# Shaping a nanobody against a copper-binding helical bundle

Our target is a four-helix bundle copper-binding protein from Facklamia lactis, or possibly one domain of it.

Target sequence: MTKEALMEKVLKCKQACDHCFEMCLQEEDANAMVDCIRTDRECSEVCGMVLQLGNRDSVVFNEIVIACVKICKVCAEECEKHAEHHEHCKECAEACRECEAACETFLK

Starting nanobody: QVQLQESGGGLVQPGGSLRLSCAASGSISSDYTVGWYRQAPGKQREPVAISRIDGPAFYAEPVKGRFTISRDNAQNKVYLQMNSLKPEDTAVYYCWLENSDELFGSWGQGTQVTVSS

Predicted starting complex, target first:
Amino acid sequence: MTKEALMEKVLKCKQACDHCFEMCLQEEDANAMVDCIRTDRECSEVCGMVLQLGNRDSVVFNEIVIACVKICKVCAEECEKHAEHHEHCKECAEACRECEAACETFLK
Amino acid sequence: QVQLQESGGGLVQPGGSLRLSCAASGSISSDYTVGWYRQAPGKQREPVAISRIDGPAFYAEPVKGRFTISRDNAQNKVYLQMNSLKPEDTAVYYCWLENSDELFGSWGQGTQVTVSS
Repeated sequence: MTKEALMEKVLKCKQACDHCFEMCLQEEDANAMVDCIRTDRECSEVCGMVLQLGNRDSVVFNEIVIACVKICKVCAEECEKHAEHHEHCKECAEACRECEAACETFLK
Repeated sequence: QVQLQESGGGLVQPGGSLRLSCAASGSISSDYTVGWYRQAPGKQREPVAISRIDGPAFYAEPVKGRFTISRDNAQNKVYLQMNSLKPEDTAVYYCWLENSDELFGSWGQGTQVTVSS
């Protein structure tokens, strides 16, 4: 997998997490969405760092991609719990699973 | 390291059915998340169906209602029943599993599914 192909998946994942974060905050029962909100934010932040370091000669790029694998897994698991009733969670879960797989492939 | 081997792919006409099977070389416990991904020509790998530990299975929107994932932990197998197949389902299908203690999931080598009139 090329770095460019990875960056496309990471960007899509960041956008999905940002959207899901905002939509979860607007839910009437936002308290039921707290774990999804937290993982969306953290996943978006790590994806953002991958995008920033991916455009540089960073000595820690692979390490941040490793962190991205972990947070995408956690975010996907959390969003999957809500995907049946929340379209934004379904879309985020799909993007996070695609990003998790892309990060794994890049690191292998 | 768990090794995965898919079978059951092939050529089928639109509207047909296939059942994919995935054999694991080691024990798969209820602690494993298992699933199927696919990769169409010129596209990146995408999730299709994921069997979650706690709740209903997750299905990608294009396959919801047509595909069913199941698992047999006693036989260390994962299945994907594919009904009402469409040309858009043409792809290499990969079995996948992971647990929370492992950074990377395990992948099979893939099985080709071709839906053609």

Numbering runs sequentially along each chain, without an antibody scheme. The site is mostly helical and heavily charged: the target's Glu77, Glu80, Glu94, Glu100 and Glu104 mingle with its Lys73, Lys90 and Arg97, beside a hydrophobic patch around Val69 and Leu107. Our nanobody, the binder, meets it with CDR2, CDR3 and some framework.

Every structure and outcome here comes from a prediction model, so treat them as plausible estimates that nobody has measured. Each round swaps binder residues in the working design, the best so far.

## 1. Positions 55, 58 and 98

We begin with Gly55 to Val, Phe58 to Leu and Glu98 to Gln, and the result is predicted to bind better. In CDR2, Val55 gains contact with the target's Glu80, while Leu58 keeps only Lys90 and Glu94 from a broader footprint. In CDR3, the binder's Glu98 had a salt bridge to Arg97 but sat near the target's Glu77, Glu100 and Glu104. Glutamine trades that bridge for a hydrogen bond to Glu100, plausibly easing repulsion. We can't apportion credit, and all three carry forward.

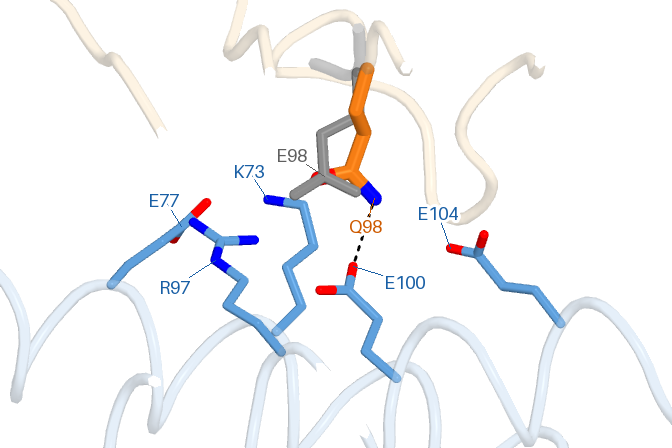
Glu98 to Gln near Lys73, Arg97 and Glu100, with the old side chain gray, the new one orange and target residues blue. Only one of the repeated predictions is pictured each time, with dashes for its possible hydrogen bonds; the discussion ignores those that don't recur across predictions.

## 2. Position 58

Leu58 to Arg is predicted to bind far worse. Leucine rested against the target's Lys90 and Glu94; with arginine, the model cannot place the nanobody reliably. A positive charge beside Lys90 may be unwelcome.

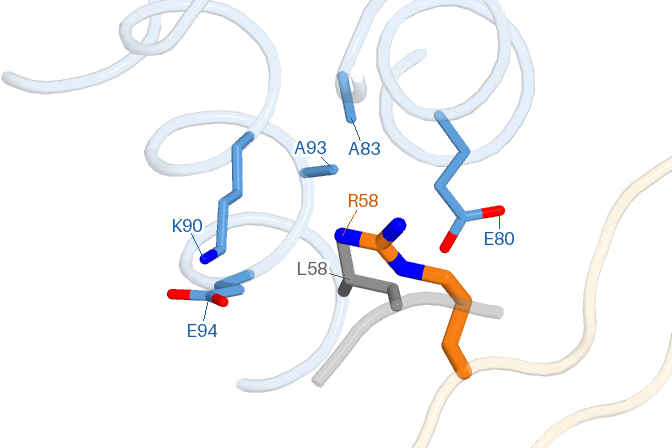
Leu58 to Arg near the target's Lys90 and Glu94.

## 3. Position 58

With Leu58 to Tyr, predicted binding is much worse. Tyrosine still touches the target's Lys90 and hydrogen-bonds to Glu94, but the binder's Val55 loses Glu80. Perhaps a large polar side chain unsettles CDR2. Leucine stays.

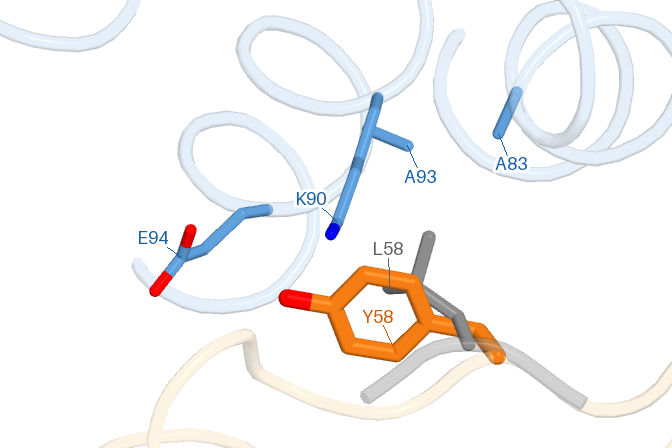
Leu58 to Tyr beside the target's Lys90 and Glu94.

## 4. Positions 34, 53 and 98

Next come Val34 to Ala, Ile53 to Ser and Gln98 to Arg, together predicted to bind far worse. No dependable complex emerges. Only Gln98 had steady target contacts, with Lys73 and Glu100. Arginine might crowd that spot, or shrinking Val34 in CDR1 might loosen the fold.

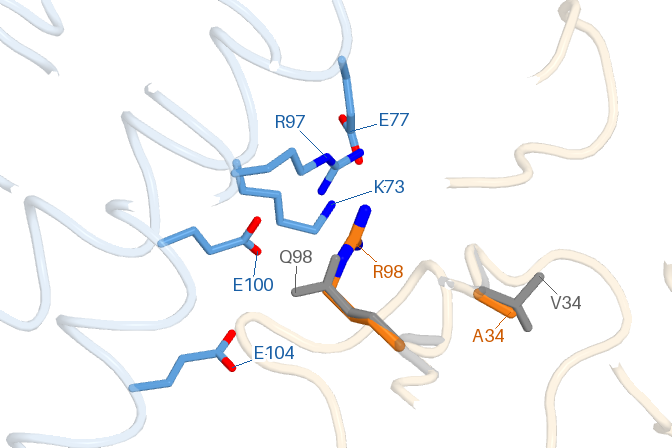
Gln98 to Arg and Val34 to Ala, overlaid on the earlier pose with the target's Lys73, Arg97 and Glu100.

## 5. Positions 33, 55 and 56

Thr33 to Trp, Val55 to Asp and Pro56 to Lys give a variant predicted to bind much worse. Its placement is uncertain. Thr33 in CDR1 only grazed the target's Arg97, Val55 touched Glu80, and Pro56 touched Glu84. Aspartate beside Glu80 could be repelled, and tryptophan may not fit.

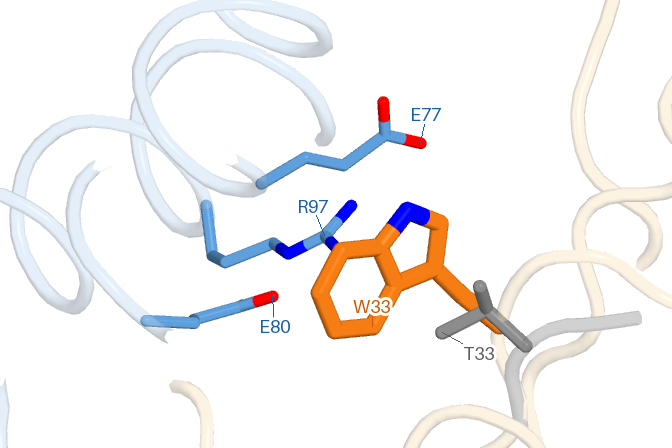
Thr33 to Trp, overlaid on the earlier pose near the target's Glu77, Glu80 and Arg97.

## 6. Positions 55, 98 and 105

Combine Val55 to Lys, Gln98 to Glu and Gly105 to Ser, and the nanobody is predicted to bind far worse. No trustworthy arrangement remains. Val55 lay against the target's Glu80, and Gly105 in CDR3 held Glu104 through its backbone. Replacing Gln98 returns an acid to the vicinity of Glu100, a plausible but unisolated cause.

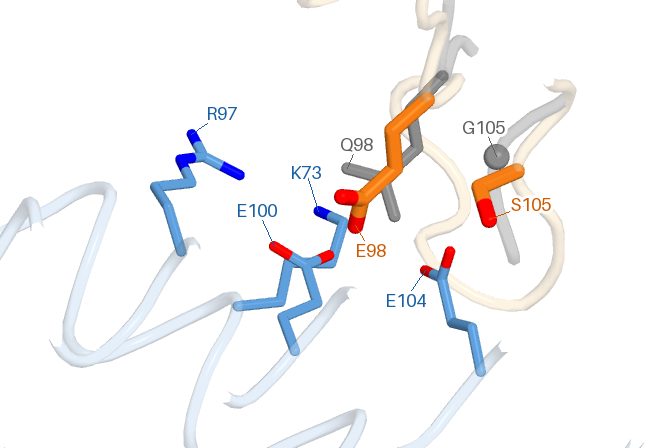
Gln98 to Glu and Gly105 to Ser, overlaid on the earlier pose near the target's Glu100 and Glu104.

## 7. Positions 33, 100 and 103

For Thr33 to Ser, Ser100 to Leu and Leu103 to Ile, predicted binding is far worse. The model settles on no clear complex. Thr33 and Ser100 merely brushed the target's Arg97 and Lys73, respectively, whereas Leu103 in CDR3 lay against Val69 and Lys70. Isoleucine branches closer to the backbone, which might spoil that fit.

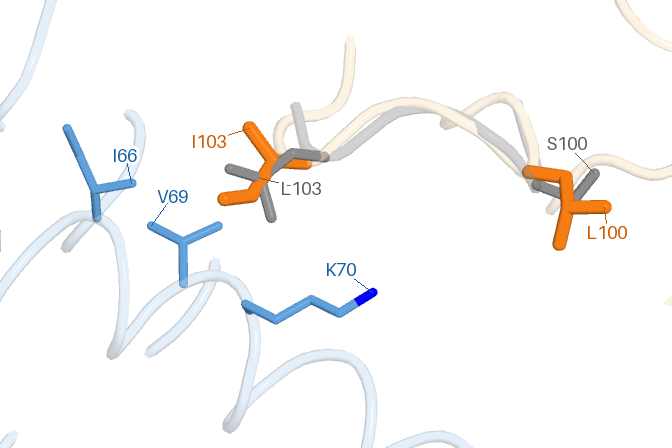
Leu103 to Ile and Ser100 to Leu, overlaid on the earlier pose with the target's Ile66, Val69 and Lys70.

## 8. Position 105

Gly105 to Arg is predicted to bind worse. Yet arginine keeps the backbone bond to the target's Glu104, adds a salt bridge to it, and reaches Arg97, Glu100 and Ala101. Elsewhere, the binder's Val55 loses Glu80 and its framework contacts shift. Accommodating this long side chain may cost more than it earns, so we keep glycine.

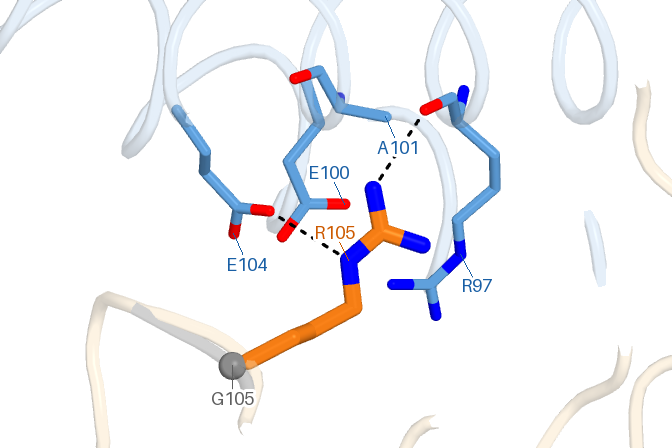
Gly105 to Arg among the target's Arg97, Glu100, Ala101 and Glu104.

## 9. Positions 59, 98 and 100

Now Tyr59 to Ser, Gln98 to Phe and Ser100 to Phe: this design is predicted to bind much worse. Its orientation is unresolved. Tyr59 in CDR2 bonded to the target's Lys90 through its backbone, and Gln98 to Glu100. Phenylalanine cannot replace glutamine's hydrogen bond, and the new rings may suit this charged surface poorly.

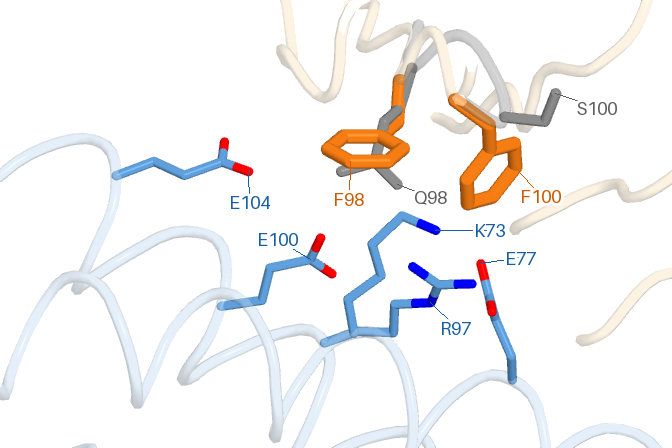
Gln98 to Phe and Ser100 to Phe, overlaid on the earlier pose near the target's Lys73, Glu77 and Glu100.

## 10. Position 103

After Leu103 to Phe, the nanobody is predicted to bind far worse. The ring keeps the target's Val69 and Lys70 and adds Ile66, so the contacts don't explain the loss. Leucine's particular shape may matter.

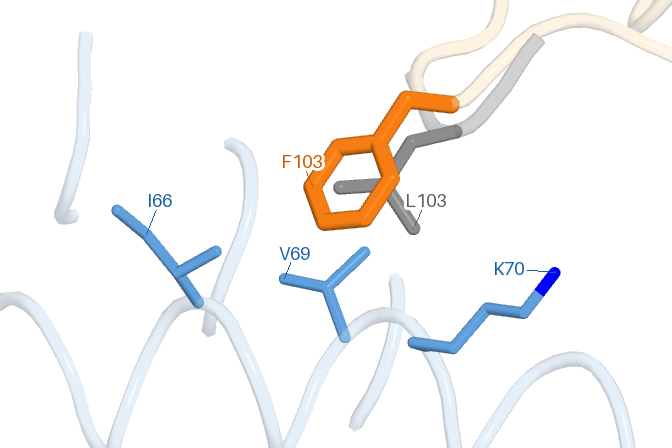
Leu103 to Phe against the target's Ile66, Val69 and Lys70.

## 11. Position 53

With Ile53 to Thr, the nanobody is predicted to bind better. Neither residue steadily touches the target, so any explanation is indirect; perhaps threonine favors a useful CDR2 shape. It joins the working design.

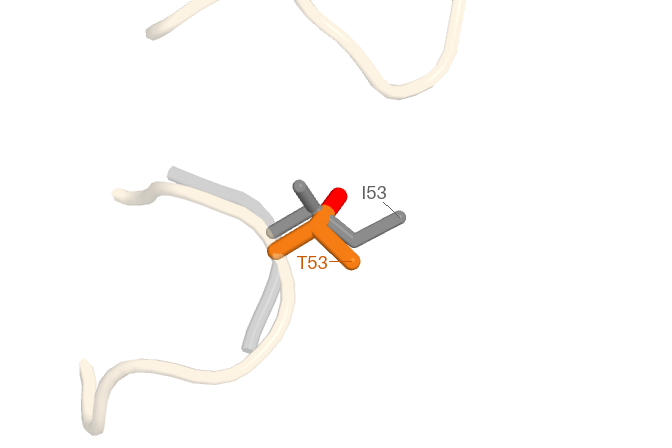
Ile53 to Thr, with no target residue close enough to draw.

## 12. Position 55

Val55 to Arg is predicted to bind much worse. Valine sat against the target's Glu80 and Lys81, and without it the docking becomes unreliable. Every charged replacement so far has accompanied a loss, suggesting that a compact, neutral side chain suits this spot.

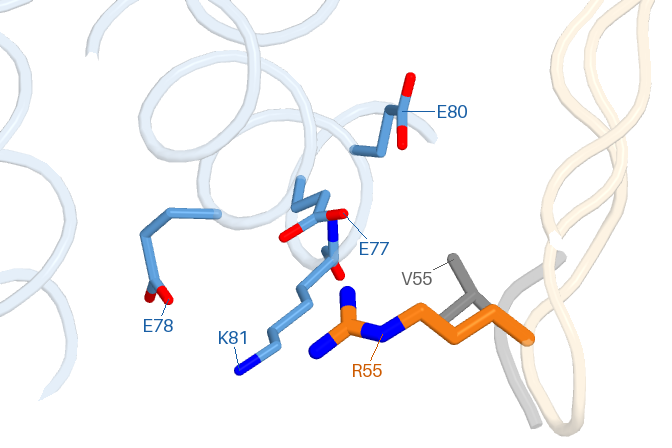
Val55 to Arg, overlaid on the earlier pose near the target's Glu80 and Lys81.

## 13. Position 52

For Arg52 to Met, predicted binding is far worse. This CDR2 arginine formed a salt bridge with the target's Glu80 and a hydrogen bond to Glu77's backbone. Methionine can do neither, which may be why no convincing complex appears.

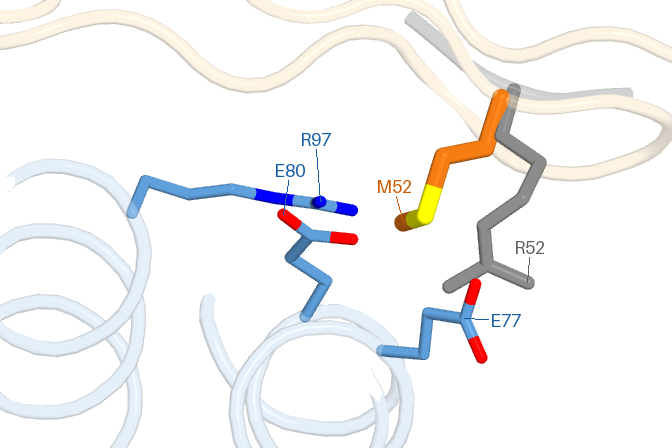
Arg52 to Met, overlaid on the earlier pose near the target's Glu77, Glu80 and Arg97.

## 14. Position 98

The swap Gln98 to Asn is predicted to bind better. Glutamine by now hydrogen-bonded to the target's Arg97 and Glu100; the shorter asparagine bonds to Lys73 instead. A backbone bond to Lys73 also passes from the binder's Ser100 to its Leu103. A short, neutral amide may let CDR3 settle more comfortably, and we keep it.

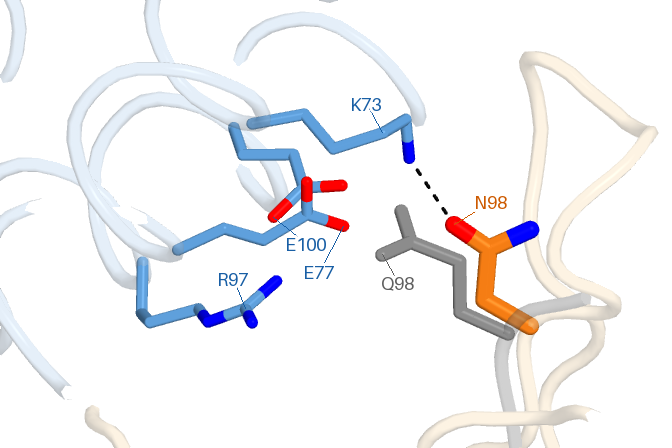
Gln98 to Asn near the target's Lys73, Arg97 and Glu100.

## 15. Position 50

Ile50 to Lys leaves a design predicted to bind far worse. This CDR2 isoleucine leaned on the target's Arg97, so lysine could bring like charges together. The model offers no reliable placement to check that.

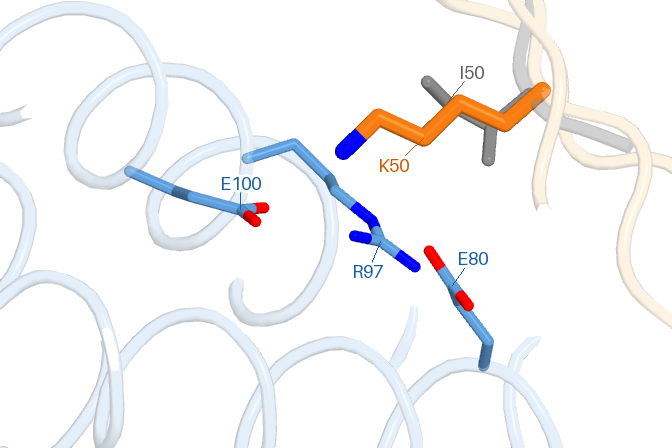
Ile50 to Lys, overlaid on the earlier pose near the target's Glu80, Arg97 and Glu100.

## 16. Positions 56, 57 and 105

Together, Pro56 to Met, Ala57 to Thr and Gly105 to Ser are predicted to bind better. Met56 keeps the target's Glu84 and adds Glu80. Thr57 makes a backbone bond to Glu84, where alanine had no steady contact. Ser105 supplements the backbone bond to Glu104 with its hydroxyl. Meanwhile the binder's Ile50 shifts from Arg97 to Glu80. All three swaps carry forward, with credit unassigned. Ser105 also appeared in round 6, a reminder that a group's result need not describe each member.

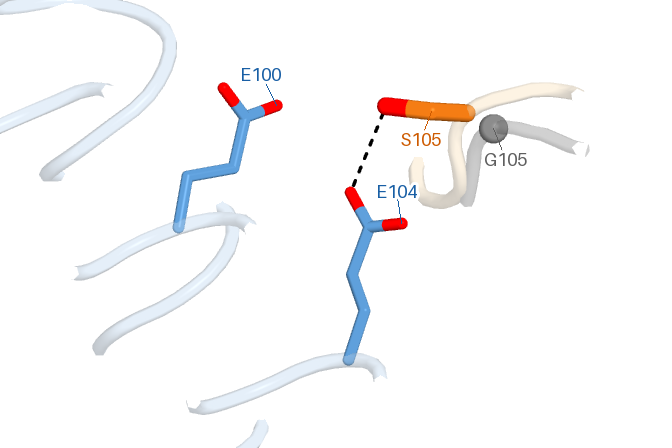
Gly105 to Ser beside the target's Glu100 and Glu104.

## 17. Positions 57, 103 and 105

With Thr57 to Asp, Leu103 to Gly and Ser105 to Leu, predicted binding becomes much worse. The complex is poorly defined, and each swap is suspect. Aspartate puts an acid near the target's Glu84, glycine removes the side chain covering Val69 and Lys70, and leucine removes the hydroxyl that bonded Glu104.

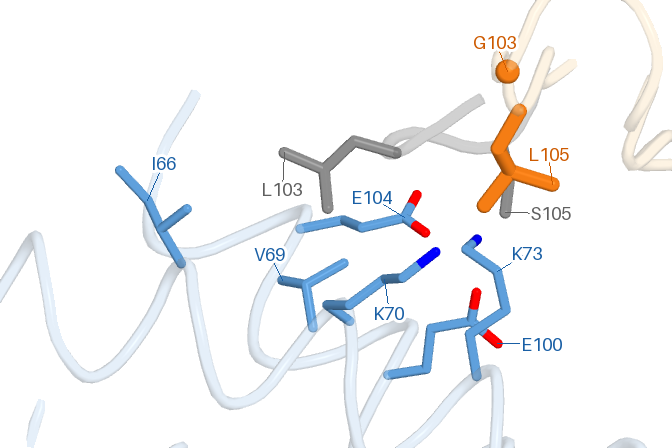
Leu103 to Gly and Ser105 to Leu, overlaid on the earlier pose near the target's Val69, Lys70 and Glu104.

## 18. Position 102

Glu102 to Arg is predicted to bind about as well as the working design. Both residues hold the target's Lys73 through the CDR3 backbone, which probably explains why reversing the charge matters little. We keep glutamate.

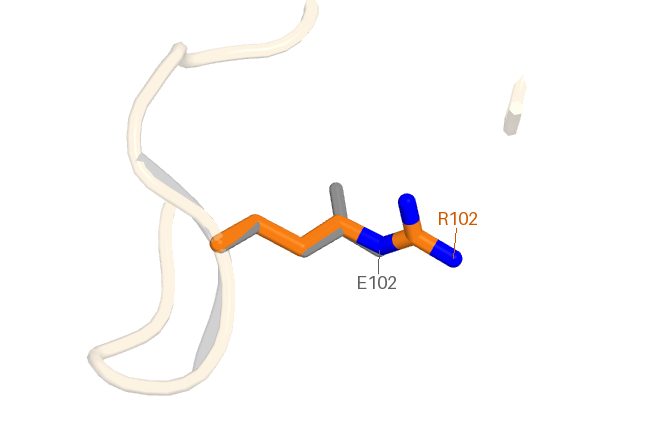
Glu102 to Arg, with no target residue drawn.

## What this target wants

The overall best comes from round 16. It is predicted to bind far better than the start, with a confidently modelled interface.

Final nanobody: QVQLQESGGGLVQPGGSLRLSCAASGSISSDYTVGWYRQAPGKQREPVAISRTDVMTLYAEPVKGRFTISRDNAQNKVYLQMNSLKPEDTAVYYCWLNNSDELFSSWGQGTQVTVSS

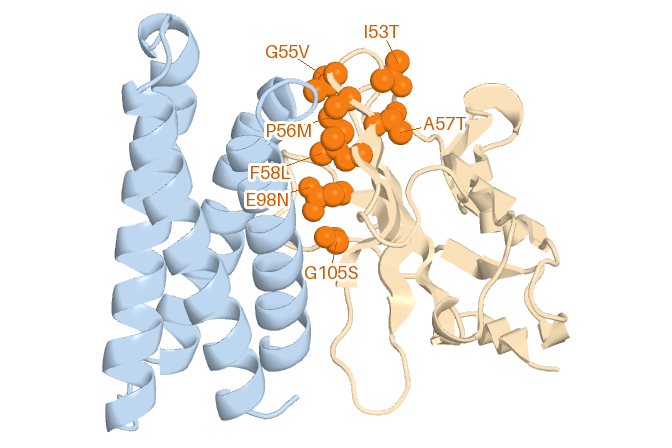
The final complex, with the target pale blue, the binder pale orange and changed side chains as orange spheres.

In CDR3, the predictions favor a short, neutral amide at 98, which in the final model bonds to the target's Glu100. They favor leucine at 103 against Val69 and Lys70, and a small residue such as serine at 105 beside Glu104. The binder's Phe104, never varied, covers Val69 and Leu107, while its framework Trp107 meets Ala101 and Glu104.

In CDR2, they favor uncharged side chains, Ile50, Val55, Met56 and Leu58, along the target's stretch from Glu80 to Glu84, with backbone bonds from Thr57 to Glu84 and Tyr59 to Lys90. Thr53 and Arg52 also look worth keeping, although neither shows a steady contact in the final model.

The predictions discourage added positive charge at binder positions 50, 55, 58 and 105, tyrosine at 58 and phenylalanine at 103. An acid or a bulky residue at 98 looks doubtful too, though those were only tested alongside other swaps. On this highly charged surface, modest, well-fitting side chains generally fare better in the model than long ones reaching for another charge.